Nanobody mutations against a pancreatic secretory trypsin inhibitor-like protein

A lysine in one of the target's loops stands out at this site: the starting nanobody meets it with a salt bridge, a backbone hydrogen bond and a tryptophan side chain. The target is a pancreatic secretory trypsin inhibitor-like protein from Archosauria, possibly just one domain of it. All structures and binding effects here are computed rather than measured, and may be mistaken.

Target: MKATVLFLLLSLALCCYQGNAETGGAAGRGTEATCGNYNLRKGCTKIFDPICGTDNLLYGNECLLCFQNLQRNTNVRIKNRGMC

Starting nanobody: QVQLVESGGGLVQPGGSLRLSCAASGFPVRENTQNWYRQVPGQGLEWVTSIFALGATVYADSVKGRFTVSRDNPKSTVSLQMNSLKPEDTGVYYCMANLRGGRPGAHWGQGTQVTVSS

Numbering runs sequentially along each chain, not by an antibody scheme. The lysine is target K46, and the site continues across a strand (N56 to Y59) and a helix (L64 to R72). Mutations are always in the binder, and each mutant is compared with the parent, the best design so far.

1. R100→Y changes a CDR3 arginine that sits near the like charge of target R72. The mutation is predicted to strengthen binding, and the mutant becomes the parent. The tyrosine packs against target L57 and R72 and hydrogen-bonds to Q68. In this setting the arginine has no compensating partner, so replacing an unfavorable charge with useful contacts probably explains the gain.

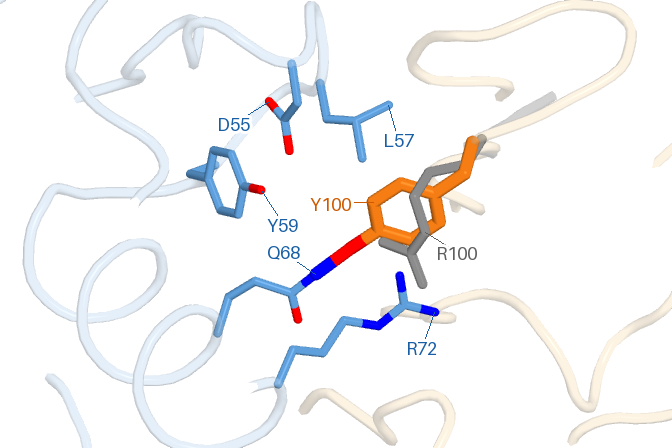
R100→Y beside target L57, Q68 and R72, with the old side chain in gray, the new one in orange and target residues in blue. Dashes in these pictures mark polar contacts in a single prediction; a bond that most other predictions lack is treated as absent in the text.

2. A53→P alters a CDR2 alanine that only grazes target R72. The change is predicted to be neutral, and the parent stays. Proline rests against R72, while binder A56 loses its packing on target Q71. The gain and the loss may cancel.

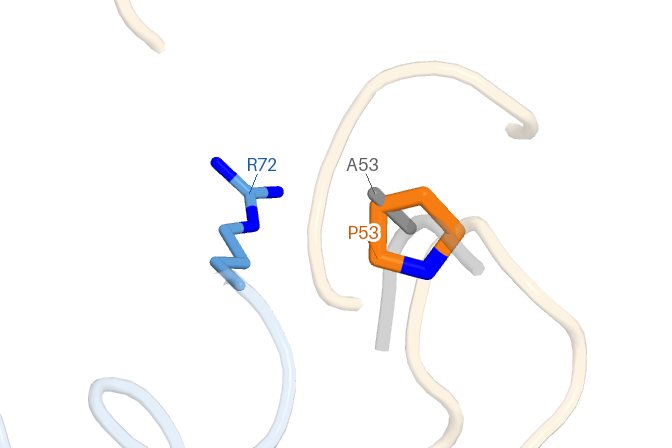
A53→P next to target R72.

3. Y59→F removes the hydroxyl from the binder's CDR2 tyrosine, which lies at the fringe of target G43 and C44. The mutant scores level with the parent and is not kept. Phenylalanine makes the same faint contact, suggesting that the hydroxyl adds little.

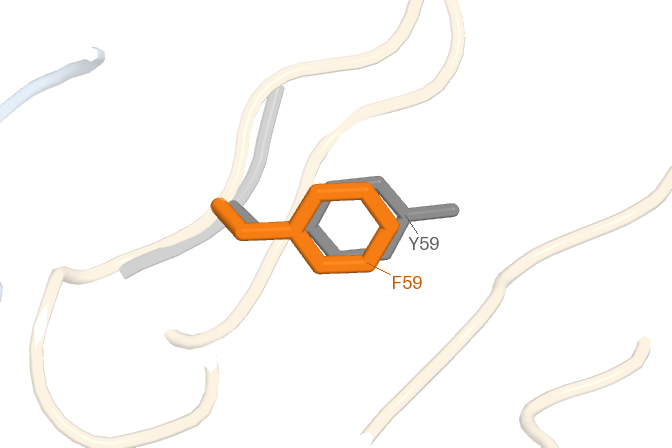
Y59→F, with no target residue near enough to draw.

4. Y59→Q, L99→P and G105→I come together. Binder Y59 skims target G43 and C44, while in CDR3, L99 brushes target L57 and G105 brushes N56 and L57. The combination is predicted to be severely deleterious and is dropped. No reliable pose emerges. Proline restricts the backbone and isoleucine lacks glycine's freedom, so CDR3 may be distorted, but no single mutation can be blamed.

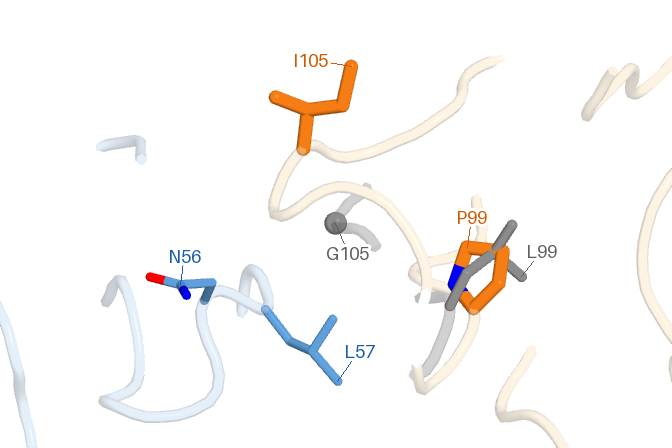
G105→I and L99→P near target N56 and L57, with the mutant laid onto the parent's pose.

5. V58→A shortens a CDR2 valine that packs against target G43 and F67. It is predicted to weaken binding, so the valine stays. Alanine still meets F67 but no longer packs on G43. A lone methyl group probably fills too little of the space between the target's loop and helix.

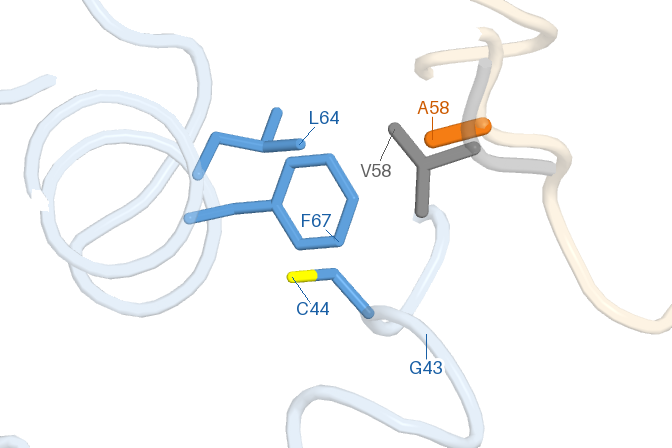
V58→A among target G43, C44, L64 and F67.

6. G55→D, V58→A and Y100→R are combined. Binder G55, in CDR2, has no lasting target contact, V58 lies against target G43 and F67, and Y100 packs on L57 and R72 and bonds to Q68. This mutant scores far below the parent and is discarded. The aspartate finds no partner, the alanine keeps only F67, and the arginine presses against the like-charged R72. Two of these changes are already unfavorable individually, which may account for the drop without any effect from the aspartate.

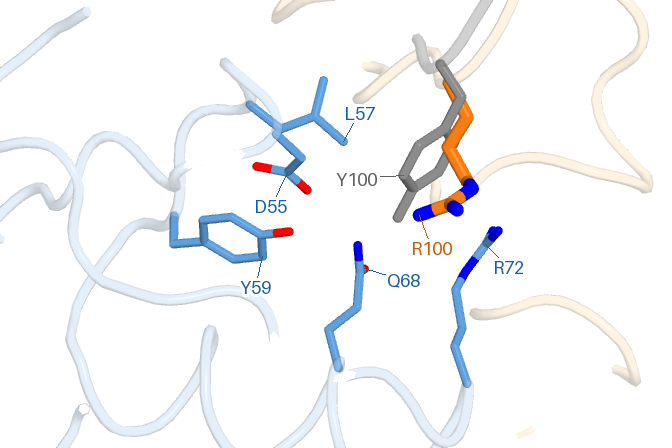
Y100→R near target D55, L57, Y59, Q68 and R72.

7. A106→S adds a hydroxyl to a CDR3 alanine that rests on target L58. The mutation is predicted to be beneficial and is carried forward. Serine hydrogen-bonds to the backbone of L58, as binder N98 already does. A second polar anchor on this strand, with almost no added bulk, is the likely advantage.

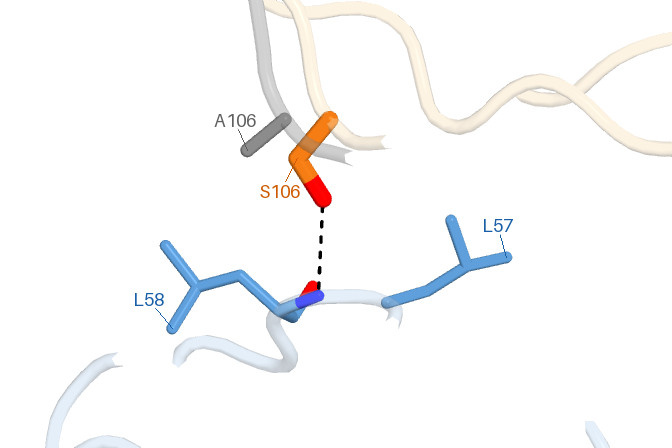
A106→S beside target L57 and L58.

8. Y100→Q replaces the ring that packs on target L57 and R72 and hydrogen-bonds to Q68. The swap is predicted to be harmless, with no gain, and tyrosine is retained. Glutamine makes only glancing contact with target D55, L57 and Q68. The tyrosine's particular contacts therefore seem dispensable, and its earlier benefit may have come mostly from removing an unpaired positive charge.

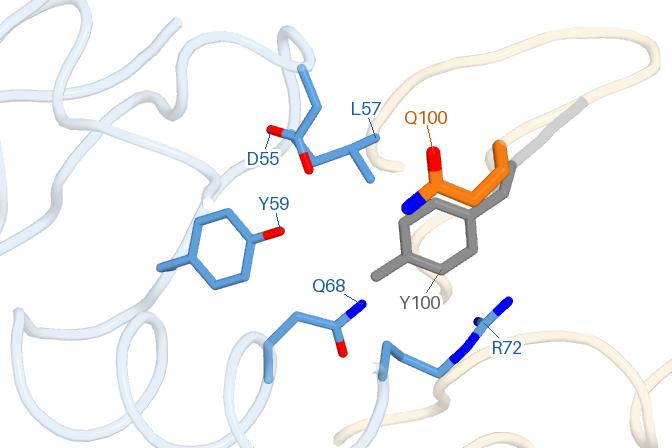
Y100→Q near target D55, L57, Q68 and R72.

9. M96→I changes a methionine at the base of CDR3 that packs against target L58. It is predicted to weaken binding sharply and is rejected. Isoleucine holds no stable contact with the target. Both residues are hydrophobic, so shape is the likely issue: the long, flexible methionine reaches L58, whereas isoleucine is shorter and branches close to the backbone.

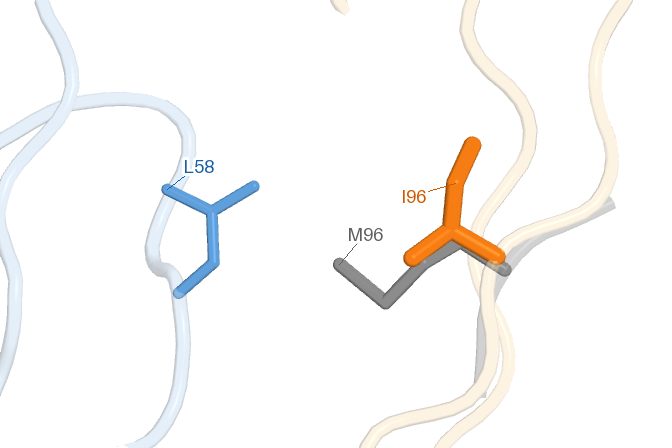
M96→I next to target L58.

10. T33→L replaces a CDR1 threonine that hydrogen-bonds to target Q68. The mutant scores below the parent, which stays in place. Leucine cannot make that bond and hardly meets Q68. New hydrogen bonds from the binder's E31 backbone to target R72 and from binder Y100 to target Y59 apparently do not make up for the loss.

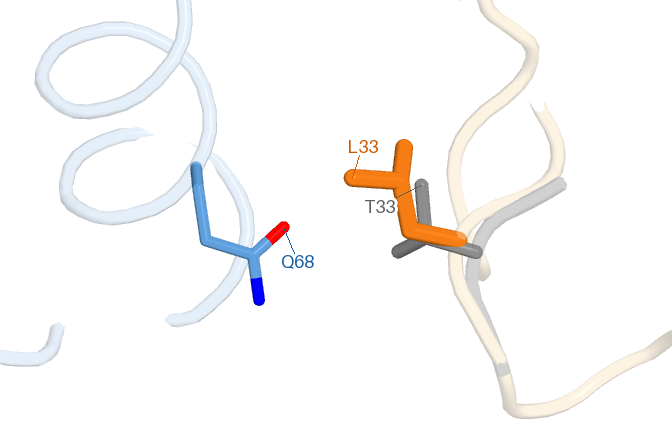
T33→L beside target Q68.

11. N98→V alters the CDR3 asparagine that packs on target L57 and hydrogen-bonds to the L58 backbone. The change is predicted to be very harmful and is not kept. The complex no longer settles into a trustworthy pose. Valine has no side-chain group for hydrogen bonding, which suggests that the asparagine helps fix CDR3 against the strand.

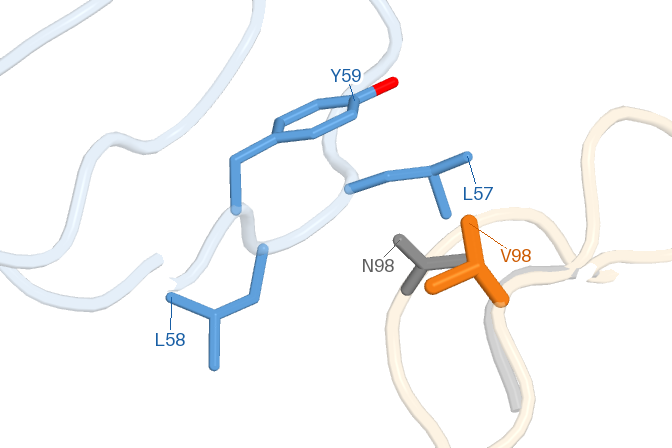
N98→V near target L57, L58 and Y59, with the mutant laid onto the parent's pose.

12. P28→T, L54→D and A56→I span CDR1 and CDR2. Binder P28 has no consistent target contact, and in this parent L54 and A56 only brush target Q71. The set is predicted to be neutral and is left behind. The threonine stays out of contact and the aspartate remains marginal. Isoleucine packs on Q71, but binder V58 loses its packing on target G43, so contacts may simply be redistributed.

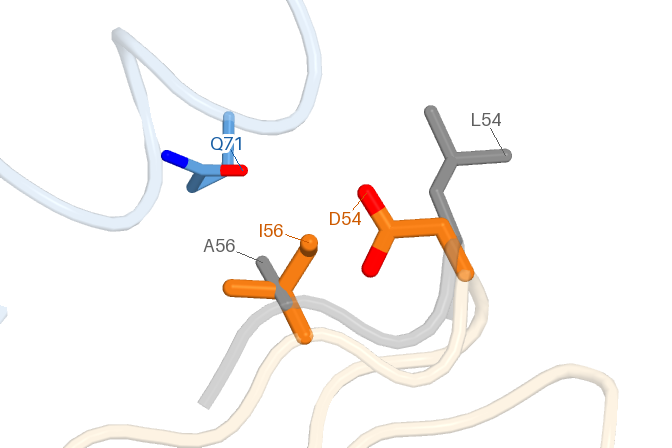
A56→I and L54→D near target Q71.

13. F52→H, Y59→L and Y100→E are made at once. Binder F52, in CDR2, lies against target F67, Q68 and Q71, binder Y59 grazes C44, and Y100 packs on L57 and R72 and bonds to Q68. The mutant scores far below the parent and is dropped. It yields no dependable pose. A more polar ring may suit F67 poorly, or glutamate may clash electrostatically with target D55, but the causes cannot be separated.

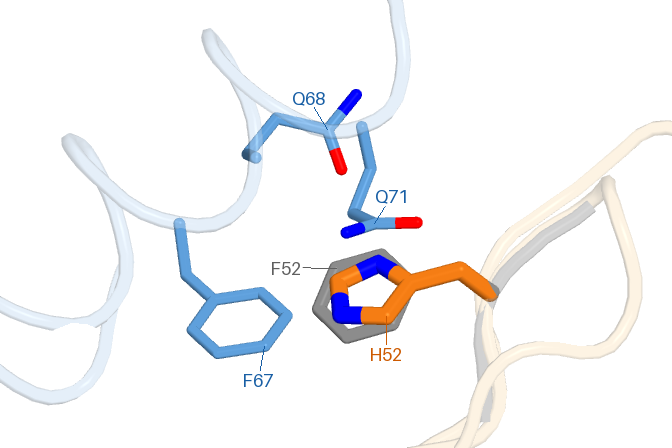
F52→H beside target F67, Q68 and Q71, with the mutant laid onto the parent's pose.

14. Y59→V removes the binder ring that just reaches target C44. The mutation is predicted to leave binding about the same, and the parent is unchanged. Valine skims target G43 and C44. This peripheral position evidently does not need an aromatic side chain.

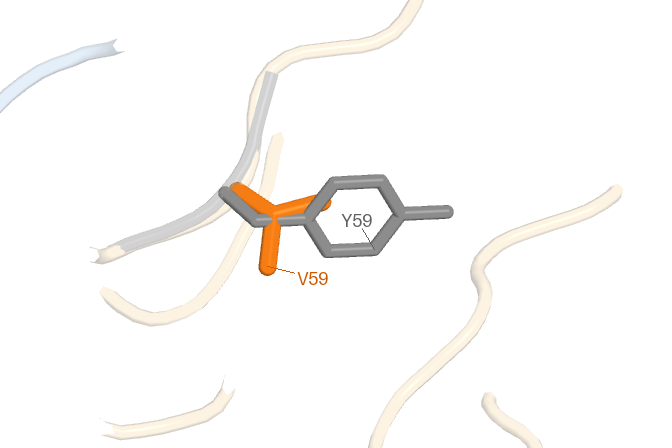
Y59→V, with the parent laid onto the new pose and no target residue close enough to show.

15. F52→L, L99→V and Y100→R are tested together. Binder F52 packs on target F67, Q68 and Q71, L99 brushes L57, and Y100 contacts L57, R72 and Q68. The combination is predicted to be helpful, and all three mutations pass into the new parent. Leucine keeps the helix contacts, and valine stays at the edge of L57. Arginine is still near R72, but now forms a salt bridge with target D55, packs on L57 and hydrogen-bonds to target Y59. These partners may offset the repulsion it met before, though no one mutation can take the credit.

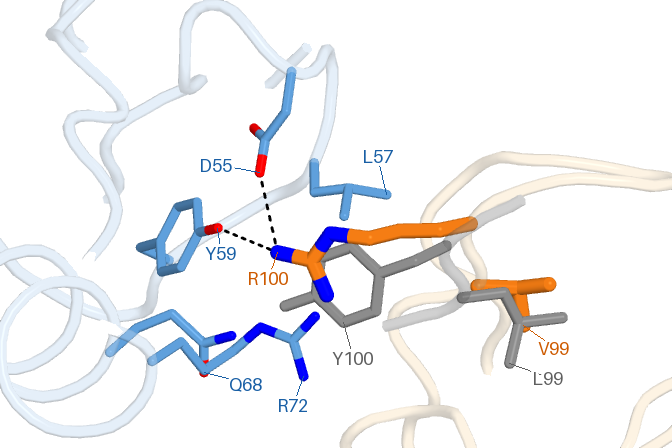
Y100→R and L99→V near target D55, L57, Y59, Q68 and R72.

16. V99→L reverses one of those changes, at a valine in slight contact with target L57. The reversal is predicted to be neutral, so valine remains. Leucine touches L57 just as lightly, and binder R100 gains packing on target R72. The valine is therefore unlikely to be the source of the preceding gain.

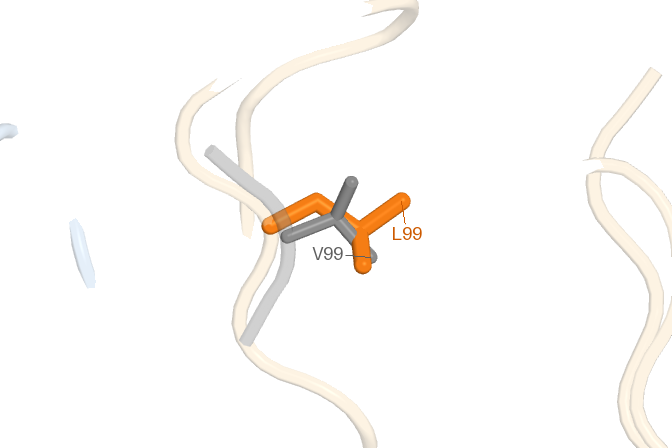
V99→L, with the parent laid onto the new pose and no target residue within drawing range.

17. T33→L is tried in the current parent, where the threonine still hydrogen-bonds to target Q68. It is predicted to be strongly deleterious and is rejected. Leucine packs on target Y59 and Q68, the binder's E31 backbone bonds to R72, and binder A53 packs on R72 and bonds to Q68 through its backbone. Meanwhile, binder L52 loses its packing on Q68, A56 loses Q71, and R38 moves away from target K46. The bulkier side chain seems to shift the binder as well as removing the threonine's bond.

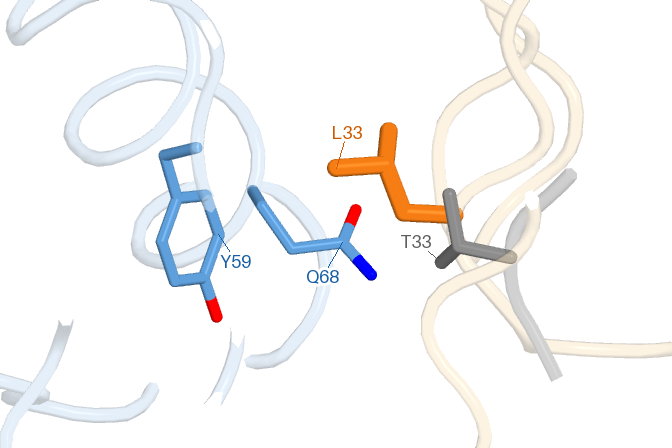
T33→L beside target Y59 and Q68.

18. R100→L replaces the arginine that pairs with target D55, bonds to target Y59, packs on L57 and sits near R72. The mutant scores on a par with the parent and is not adopted. Leucine keeps only the L57 packing. Losing the salt bridge and hydrogen bond may be balanced by relief from R72's charge. That points toward F52→L as a contributor in mutant 15, without proving it.

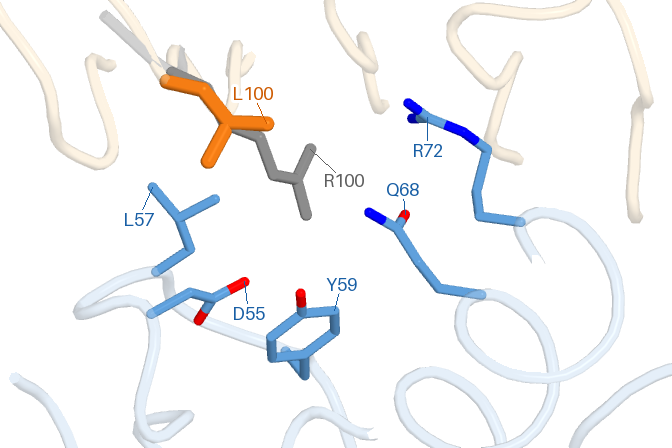
R100→L among target D55, L57, Y59 and R72.

19. L52→V, A56→I and Y59→W all fall in CDR2. Binder L52 packs on target F67, Q68 and Q71, A56 on Q71, and binder Y59 grazes G43 and C44. Together they are predicted to be harmless but no improvement, and the parent stands. Valine only skims F67 and Q68, isoleucine packs on Q71, and tryptophan stays peripheral, while binder R100 adds packing on target R72. Larger neighbors might compensate for the smaller valine, but the contacts do not settle this.

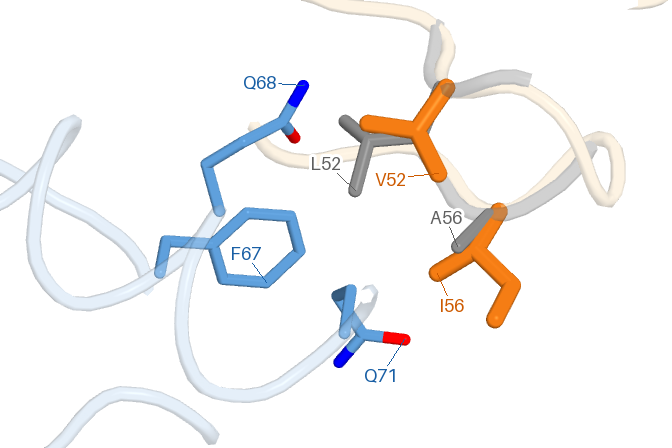
L52→V and A56→I near target F67, Q68 and Q71, with the parent laid onto the new pose.

The best design overall is mutant 15. It differs from the start by F52→L, L99→V and A106→S, with position 100 back at arginine. It scores far above the starting nanobody, and its interface is predicted with confidence.

Final nanobody: QVQLVESGGGLVQPGGSLRLSCAASGFPVRENTQNWYRQVPGQGLEWVTSILALGATVYADSVKGRFTVSRDNPKSTVSLQMNSLKPEDTGVYYCMANVRGGRPGSHWGQGTQVTVSS

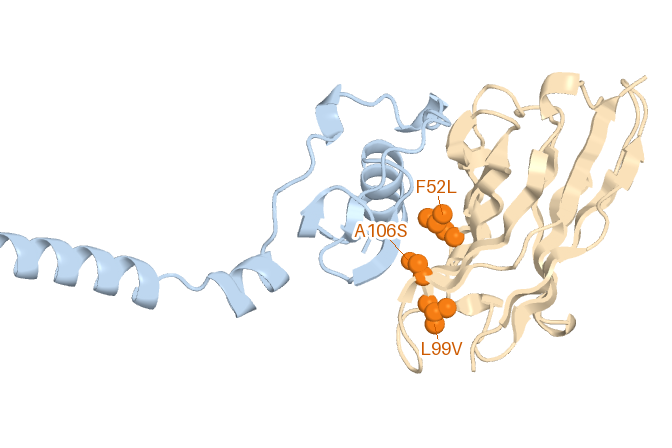
The final complex, with the target in pale blue, the binder in pale orange and side chains that differ from the start as orange spheres.

The predictions favor a binder that holds the target's strand with both packing and hydrogen bonds. Target L58 suits a long, flexible hydrophobic side chain at binder position 96, and its backbone suits compact polar partners, N98 and S106. On the helix, the favored arrangement is a small hydrogen-bonding residue at 33 for target Q68, with hydrophobic residues at 52 and 58 against F67, leucine and valine in the best design.

The framework carries the rest of the modelled interface. Binder E46 and W47 engage target K46, Y37 and L45 cover F48, and W108 packs on L58. These positions are never mutated here, so their preferences are untested.

Binder position 59 accepts several side chains, and 99 takes leucine or valine. Position 100 tolerates varied uncharged residues, while arginine appears acceptable when it can pair with target D55. The predictions disfavor an unpaired positive charge beside target R72, leucine at 33, alanine at 58, isoleucine at 96 and valine at 98. Proline at 99, isoleucine at 105, histidine at 52 and glutamate at 100 also call for caution, though each appears only alongside other mutations.